Scientist: The surface this antibody Fv covers is a patch of strands and loops, rich in serine, threonine and charged residues, on the BppU N-terminal domain-containing protein from Dehalococcoidia bacterium CG2_30_46_9.

The target is: MTVTIKSLKDGQLPSSKTTLYTVPAATQTVINRIRLVNTNSTAETINLYFKASGGTSRRIIPEDYSLAAKALFVMDDVLTMEVSDVVEGDTTTVSKVDYVISGAENS

The starting design is: VH: EVQLVESGGALVQPGRSLRLSCAASGFTFSDYGMHWVRQAPGKGLEWVSGINLHGSYRGYADSVKGRFTISRDNAKNSLYLQVNSLRAEDTALYYCVKEGIVYDSNGNPNSTILYWGQGTLVTVSS VL: DIVMTQFPLSLPVTPGEPASISCRSSQSLVGGYGNILLDWYLQKPGQSPQLLIYLGSNRASGVPDRFSGSGSGTDFTLKISRVEAEDVGVYYCMQILEKPTFGQGTRLEIK

A model of the two together, with the target as the first chain:
């Protein structure tokens, strides 16, 4: 088994609920931080979700959280995830909110 | 299959109101942003309004702000547009449109307007 | 609001010949990851618009490879390498950086 500490995924939030990160086959993932930066000049309404494989999306930040213009949001609670579990997210405006998901994969 | 069926368009006098509806099927309605786009007869496309997944954010074109209200009922898979104080320039075919997820050349997801209904005609004439 | 200007507004084309449609935005449509926030739509006679090109250059599902999109910053182009009769309609560019706005449309017709 090999533990790799890495940026698991980075990108920008879409305006519809979208999978951001999927745990790879034969892998367990620990997320220790998700960073969101609103690069827009107006507030963005953000959501983040955890969905277990075969399960239902569960919110991991308050629903429709208002992230002020140019602000940073950090979700720093540890998430432990198994194969095919996902992190999902959305915002108001495409290409305005950057995200970075940091953690480790144990494969 | 994605289906978007608009209704509620009618011939009305200026100053009156209508409620446009869009029945959605073939997808998880509550996962997607929705919009209204209109097209005056013989003219181009004009975005009218948009609404996020739960209705907490609603956007409007300047030409309709204060007169139009977008809403959604996720339990009924329905999108609405309340159109008040109608003017002759609001005469148009009104499309219900659904966002879709698209991927750029690097595999990064984005959202765009992907699916269009057939439209419902609003005619404002004295 | 971002103003989208299309050129030409009317484009008569001989079948089998190439066609080129230009779109200019009042501000840059390049997103934070260098992605191009511009889409192209085709509205065939009597039909609803359909997505043709997304994020500047990506063909939507089912769109023939004779269609290509390119451009940077504020200047964008849709090209059809060989126009066919089924390509008749009105082409619109649309930006998604802010509140969506469309170009005026380019009517493509067969000579």
């Amino acid at each position: 088994m090999t533990v790799t500490i890495k940026s698991l995924k980075d990108g920008q939030l879409p305006s519809s609920k979208t999978t951001l990160y999927t745990v790879p086959a034969a892998t367990q993932t620990v997320i220790n931080r998700i960073r969101l930066v609103n690069t827009n000049s107006t507030a963005e309404t953000i959501n983040l979700y955890f969905k277990a494989s075969g399960g239902t999306s569960r919110r991991i930040i308050p629903e429709d959280y208002s992230l002020a213009a140019k602000a940073l949001f950090v979700m720093d609670d540890v998430l432990t995830m198994e194969v095919s579990d996902v992190v999902e997210g959305d915002t108001t405006t495409v290409s305005k909110v950057d995200y970075v998901i940091s953690g480790a994969e144990n494969s | 299959e994605v289906q978007l069926v608009e209704s509620g368009g009618a011939l009305v006098q200026p100053g009156r109101s209508l409620r446009l509806s869009c029945a959605a099927s073939g997808f998880t309605f509550s996962d997607y942003g929705m919009h209204w786009v209109r097209q005056a007869p013989g003219k181009g496309l004009e975005w009218v309004s948009g609404i996020n997944l739960h209705g907490s954010y609603r956007g409007y074109a300047d030409s309709v702000k204060g007169r139009f209200t977008i809403s959604r009922d996720n339990a009924k898979n329905s999108l609405y547009l309340q159109v008040n104080s109608l003017r002759a320039e609001d005469t148009a075919l009104y499309y219900c449109v659904k966002e879709g997820i698209v991927y750029d050349s690097n595999g990064n997801p984005n959202s765009t307007i992907l699916y269009w209904g057939q439209g419902t005609l609003v005619t404002v004439s004295s | 609001d971002i103003v989208m200007t299309q050129f030409p507004l009317s484009l008569p084309v001989t079948p089998g010949e190439p066609a080129s449609i230009s779109c200019r935005s009042s501000q840059s449509l390049v997103g934070g990851y260098g992605n191009i926030l511009l889409d192209w739509y085709l509205q065939k006679p009597g039909q609803s618009p359909q997505l043709l090109i997304y994020l500047g250059s990506n063909r939507a599902s089912g769109v023939p490879d004779r269609f290509s999109g390119s451009g940077s910053g504020t200047d964008f182009t849709l090209k059809i390498s060989r126009v066919e009769a089924e390509d008749v309609g009105v082409y619109y560019c649309m930006q998604i950086l802010e509140k969506p706005t469309f170009g005026q449309g380019t009517r493509l017709e067969i000579k």

How do they meet?

Colleague: The structures, and every verdict on whether binding rises, falls or holds, are computed rather than measured. Numbering runs sequentially along each chain, with binder residues marked heavy or light. Heavy CDR1 and CDR3 gather around the target's Ser15, Ser16 and Lys17, while heavy CDR2 reaches its Arg59, Asp64 and Thr92. The light chain covers target Asp10 to Gln12, Val94 and Ser95.

Scientist: The first round combines heavy p.Asn108Asp and p.Ser111Asp in CDR3 with light p.Asn35Asp in CDR1. What happens?

Colleague: A large predicted loss, so the start remains the running best. Originally, heavy Ser111 hydrogen-bonds to target Ser15 and Ser16, light Asn35 bonds to target Ser95, and heavy Asn108 grazes target Lys9 and Asp10. The variant cannot be placed reliably, and this round alone cannot apportion blame among the aspartates.

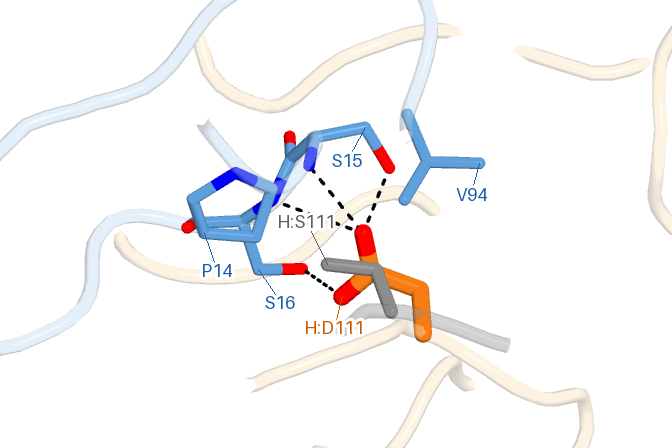
Heavy p.Ser111Asp near target Ser15 and Ser16, with the old side chain gray, the new one orange and target residues blue. In every panel, a dashed line is a polar contact in that particular model; some don't hold up in repeat predictions, and the text doesn't count them.

Scientist: What about heavy p.Leu53Glu, in CDR2?

Colleague: It comes out far behind in the prediction. The leucine rests against target Lys17 and Asp90; with glutamate, no dependable complex emerges. Repulsion from that aspartate and lost hydrophobic contact may outweigh any attraction to the lysine.

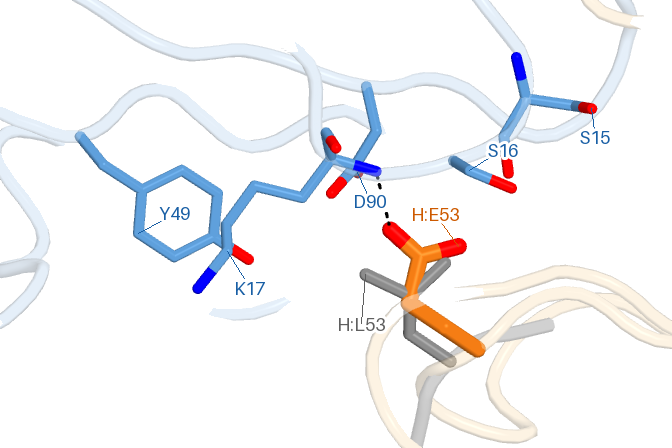
Heavy p.Leu53Glu beside target Lys17 and Asp90.

Scientist: And heavy p.Asp31Thr, in CDR1?

Colleague: That is predicted to bind much more weakly. The aspartate holds target Lys17 through packing, a backbone hydrogen bond and a salt bridge. Neutral threonine cannot supply the charge pair, which may be why its placement is uncertain.

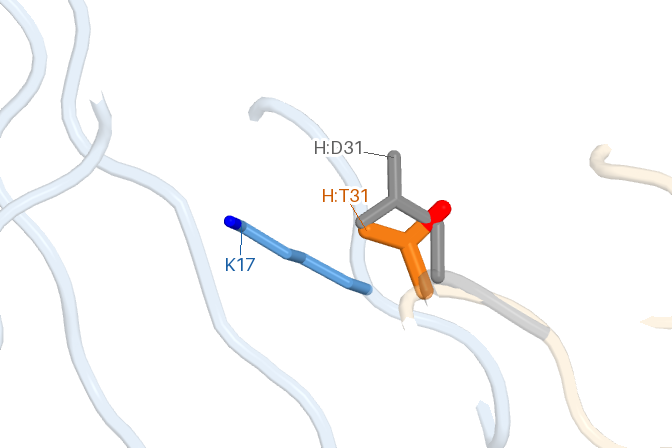
Heavy p.Asp31Thr beside target Lys17.

Scientist: How does light p.Ile96Asn, in CDR3, fare?

Colleague: It is a predicted gain and becomes the running best. Isoleucine lies against target Val94, whereas asparagine only brushes it. Heavy Ser111 also loses its packing against target Ser15 and its bond to the target Ser16 backbone. These thinner contacts do not explain the gain.

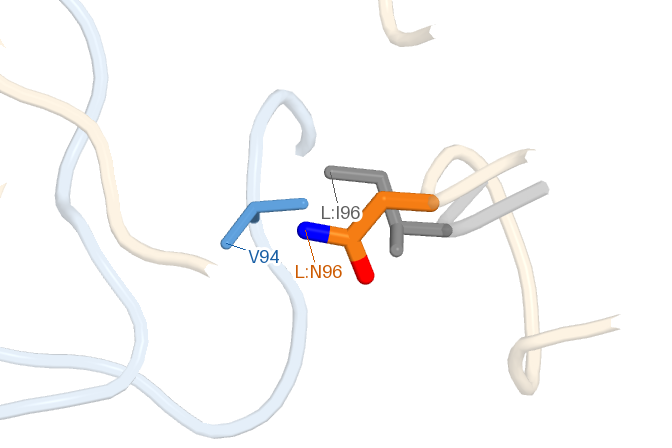
Light p.Ile96Asn beside target Val94.

Scientist: What does heavy p.Pro109Arg do in CDR3?

Colleague: The design is far less likely to bind, by the model. Proline sits against target Thr18, and the arginine variant finds no convincing fit. A long, charged side chain may be hard to accommodate there.

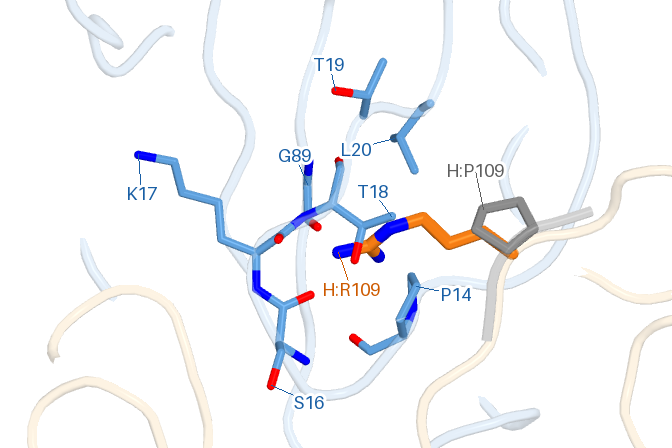
Heavy p.Pro109Arg laid onto the earlier design's pose, near target Pro14, Thr18 and Leu20.

Scientist: And light p.Asn96Gly?

Colleague: A predicted loss, so asparagine stays. Both residues only skim target Val94, and light Leu97 even gains contact with target Lys96. Glycine might loosen the loop, but the contacts offer no clear reason.

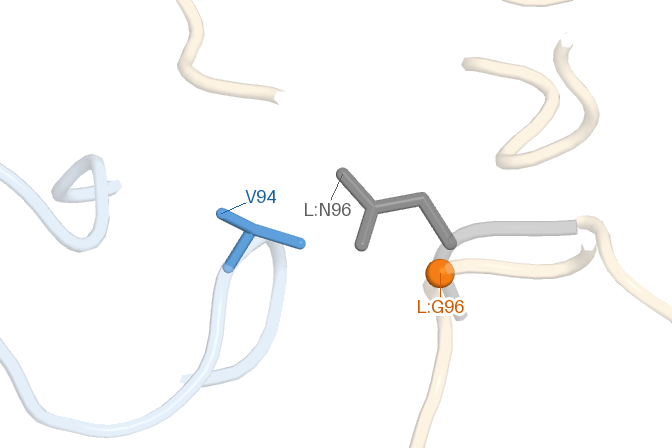
Light p.Asn96Gly beside target Val94.

Scientist: What comes of heavy p.Tyr57Trp, in CDR2?

Colleague: The prediction is about level, and the running best stands. Either ring leans on target Thr92, suggesting that both aromatics serve. Heavy Glu99 adds packing against target Ser15, without evident benefit.

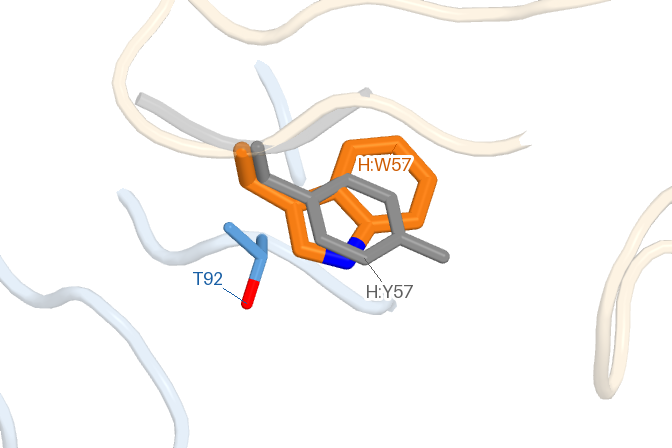
Heavy p.Tyr57Trp beside target Thr92.

Scientist: How about heavy p.Pro109His?

Colleague: Predicted binding is essentially unchanged, so proline stays. Histidine keeps the contact with target Thr18, adds target Pro14 and Leu20, and hydrogen-bonds to target Tyr99. More contacts need not mean a better design, though this site seems to accept a compact ring more readily than arginine.

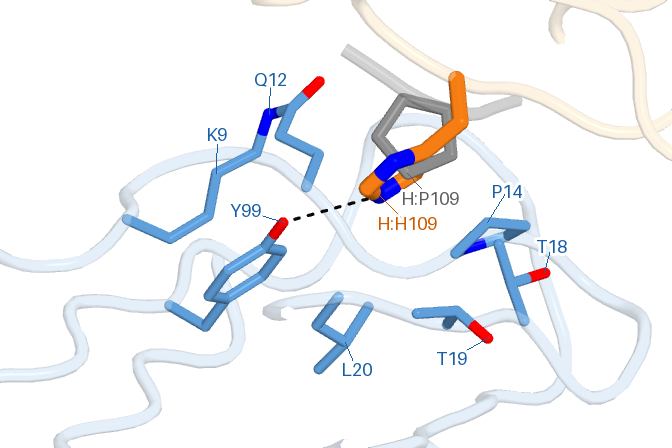
Heavy p.Pro109His among target Pro14, Thr18, Leu20 and Tyr99.

Scientist: What does heavy p.Ser111Asp do alone?

Colleague: It brings a large predicted loss. Serine hydrogen-bonds to both the side chain and backbone of target Ser15; aspartate leaves no trustworthy arrangement. The spot probably suits a small neutral hydroxyl, and this mutation could suffice to explain the first round.

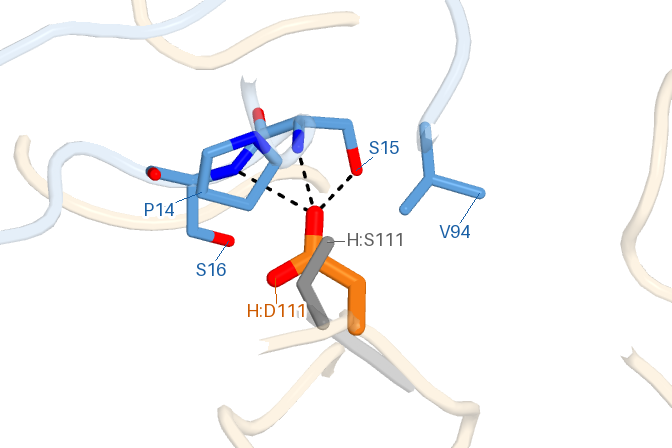
Heavy p.Ser111Asp near target Pro14, Ser15 and Ser16.

Scientist: Next come heavy p.Tyr57Trp, heavy p.Asn110Thr and light p.Ala60Phe together. The result?

Colleague: They come out ahead in the prediction, and all three enter the running best. Tryptophan keeps the contact with target Thr92. In heavy CDR3, threonine grazes target Pro14 and Val94 as asparagine does, but no longer target Ser95. Light position 60, in CDR2, makes no lasting target contact either way. Tryptophan alone is about neutral, so the other mutations or the combination presumably matter, but the contacts don't show how.

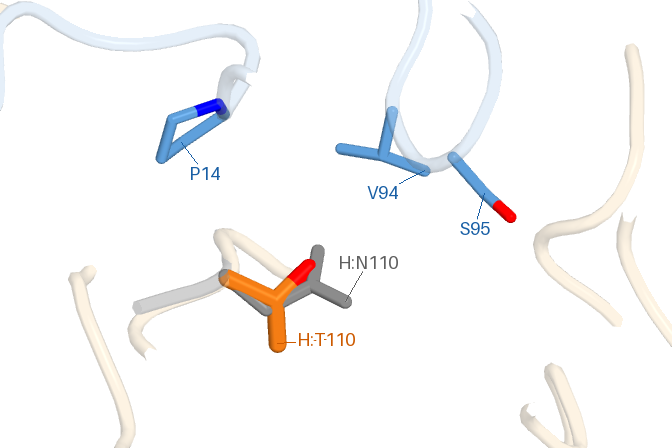
Heavy p.Asn110Thr near target Pro14, Val94 and Ser95.

Scientist: What about heavy p.Tyr32Lys and p.Leu53Ile with light p.Tyr33Asp?

Colleague: Roughly a predicted tie, and none is kept. In heavy CDR1, lysine only brushes target Ser16, where tyrosine packs. Heavy position 53 shifts its contact from target Lys17 to Asp90. In light CDR1, aspartate retains target Gln12 but loses target Gly11 and the hydrogen bond to target Asp10. Those contacts may be dispensable, or the effects may cancel.

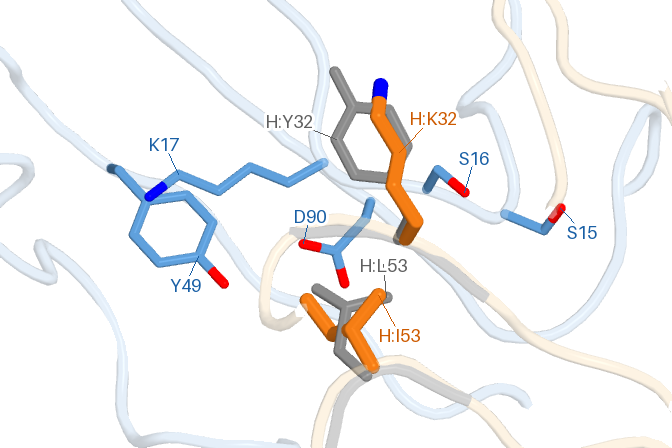
Heavy p.Leu53Ile and p.Tyr32Lys near target Ser16, Lys17 and Asp90.

Scientist: And heavy p.Tyr32Glu, p.Leu53Ile and p.Pro109Arg?

Colleague: This set falls far behind in the prediction. The original residues touch target Ser16, Lys17 and Thr18 respectively, while the variant has no reliable docking. Arginine is the likeliest culprit, given its effect alone, though the others may contribute.

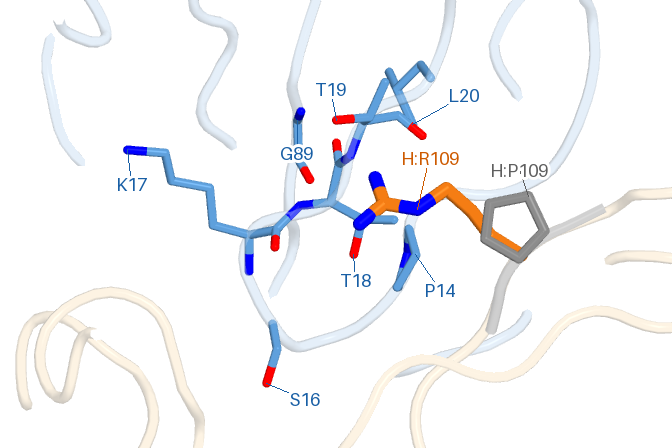
Heavy p.Pro109Arg superimposed on the earlier design's pose, near target Pro14 and Thr18.

Scientist: How does heavy p.Ser111Asp behave in the current running best?

Colleague: Again it is predicted to bind far more weakly. Serine still bonds to target Ser15, and aspartate again yields no credible complex, so the newly adopted mutations do not rescue it.

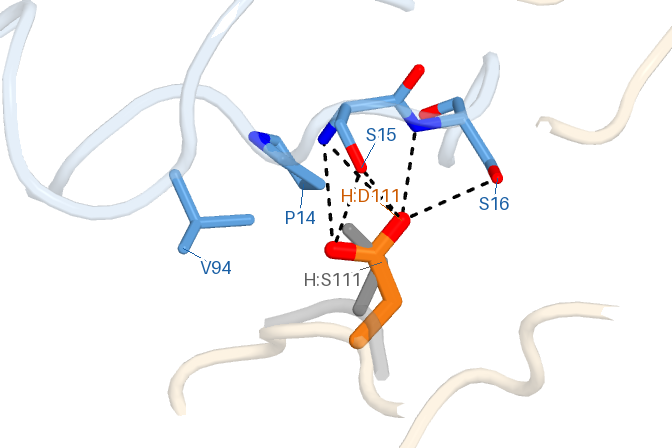
Heavy p.Ser111Asp beside target Ser15, Ser16 and Val94.

Scientist: What follows from heavy p.Tyr32Pro and p.Ser56Tyr with light p.Asn35Tyr?

Colleague: A large predicted loss. Proline gives up most of the contact with target Ser16. In heavy CDR2, tyrosine presses against target Asp64 in place of serine's hydrogen bond. Light position 35 stays at the fringe of target Gln12 and Ser95, and heavy His54 gains a bond to target Tyr49. Proline's backbone constraint or the lost serine bond could be responsible, but neither is isolated.

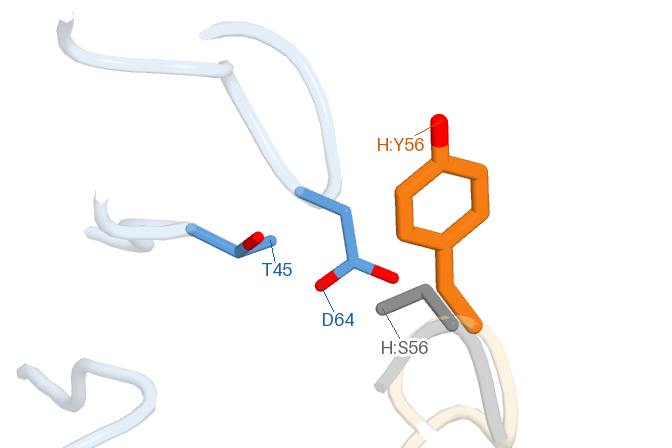
Heavy p.Ser56Tyr near target Thr45 and Asp64.

Scientist: And heavy p.Tyr32Phe?

Colleague: It is about as likely to bind, by the model, and tyrosine stays. Both rings rest on target Ser16, so the hydroxyl appears to add little.

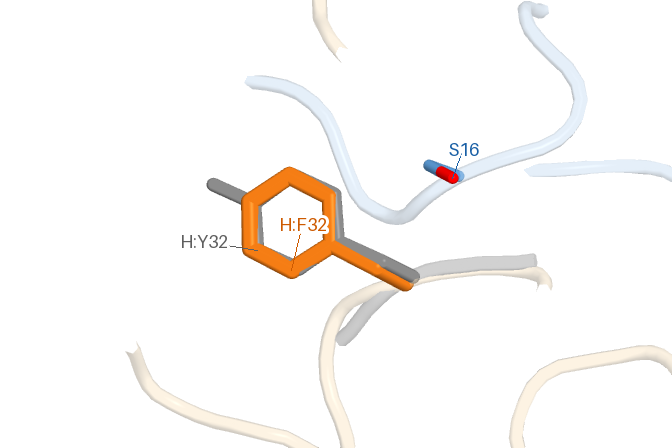
Heavy p.Tyr32Phe beside target Ser16.

Scientist: What about heavy p.Gly33Ala, in CDR1?

Colleague: It is predicted to bind more tightly and becomes the running best. Both residues make a backbone hydrogen bond to target Ser16, so no new contact explains it. Alanine may steady the loop by restricting its backbone.

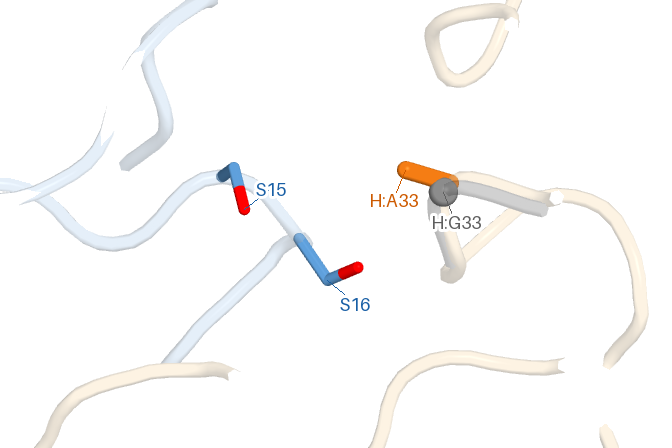
Heavy p.Gly33Ala near target Ser15 and Ser16.

Scientist: Which design is best overall?

Colleague: The one carrying heavy p.Gly33Ala, p.Tyr57Trp and p.Asn110Thr with light p.Ala60Phe and p.Ile96Asn. It comes out far ahead of the start in the prediction, with a confidently modelled interface.

Its sequence is: VH: EVQLVESGGALVQPGRSLRLSCAASGFTFSDYAMHWVRQAPGKGLEWVSGINLHGSWRGYADSVKGRFTISRDNAKNSLYLQVNSLRAEDTALYYCVKEGIVYDSNGNPTSTILYWGQGTLVTVSS VL: DIVMTQFPLSLPVTPGEPASISCRSSQSLVGGYGNILLDWYLQKPGQSPQLLIYLGSNRFSGVPDRFSGSGSGTDFTLKISRVEAEDVGVYYCMQNLEKPTFGQGTRLEIK

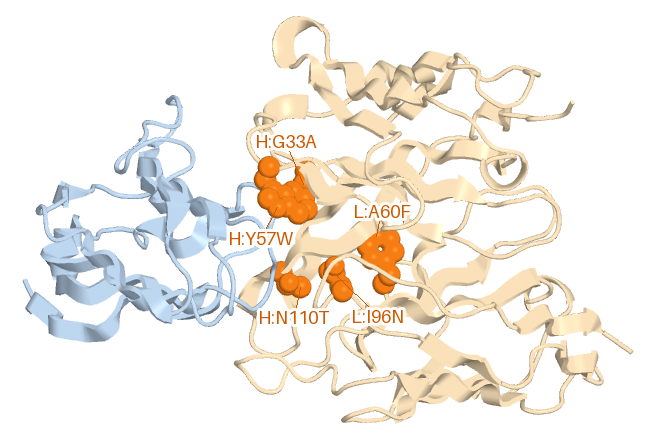
The final complex, with the target pale blue, the binder pale orange and side chains that differ from the start as orange spheres.

Scientist: So what does this target want from a binder?

Colleague: The predictions favor a close polar fit around target Ser15 to Lys17: heavy Asp31 for the salt bridge, heavy Glu99 and a small, neutral heavy Ser111 for hydrogen bonds, and alanine over glycine at heavy 33. Around that core, they favor an aliphatic side chain at heavy 53, an aromatic at heavy 57, proline or histidine at heavy 109, and asparagine at light 96. Heavy 32 accepts tyrosine or phenylalanine, and heavy Ser56 may be worth keeping for its bond to target Asp64. Above all, they argue against removing the charge at heavy 31, or introducing glutamate at heavy 53, arginine at heavy 109 or aspartate at heavy 111.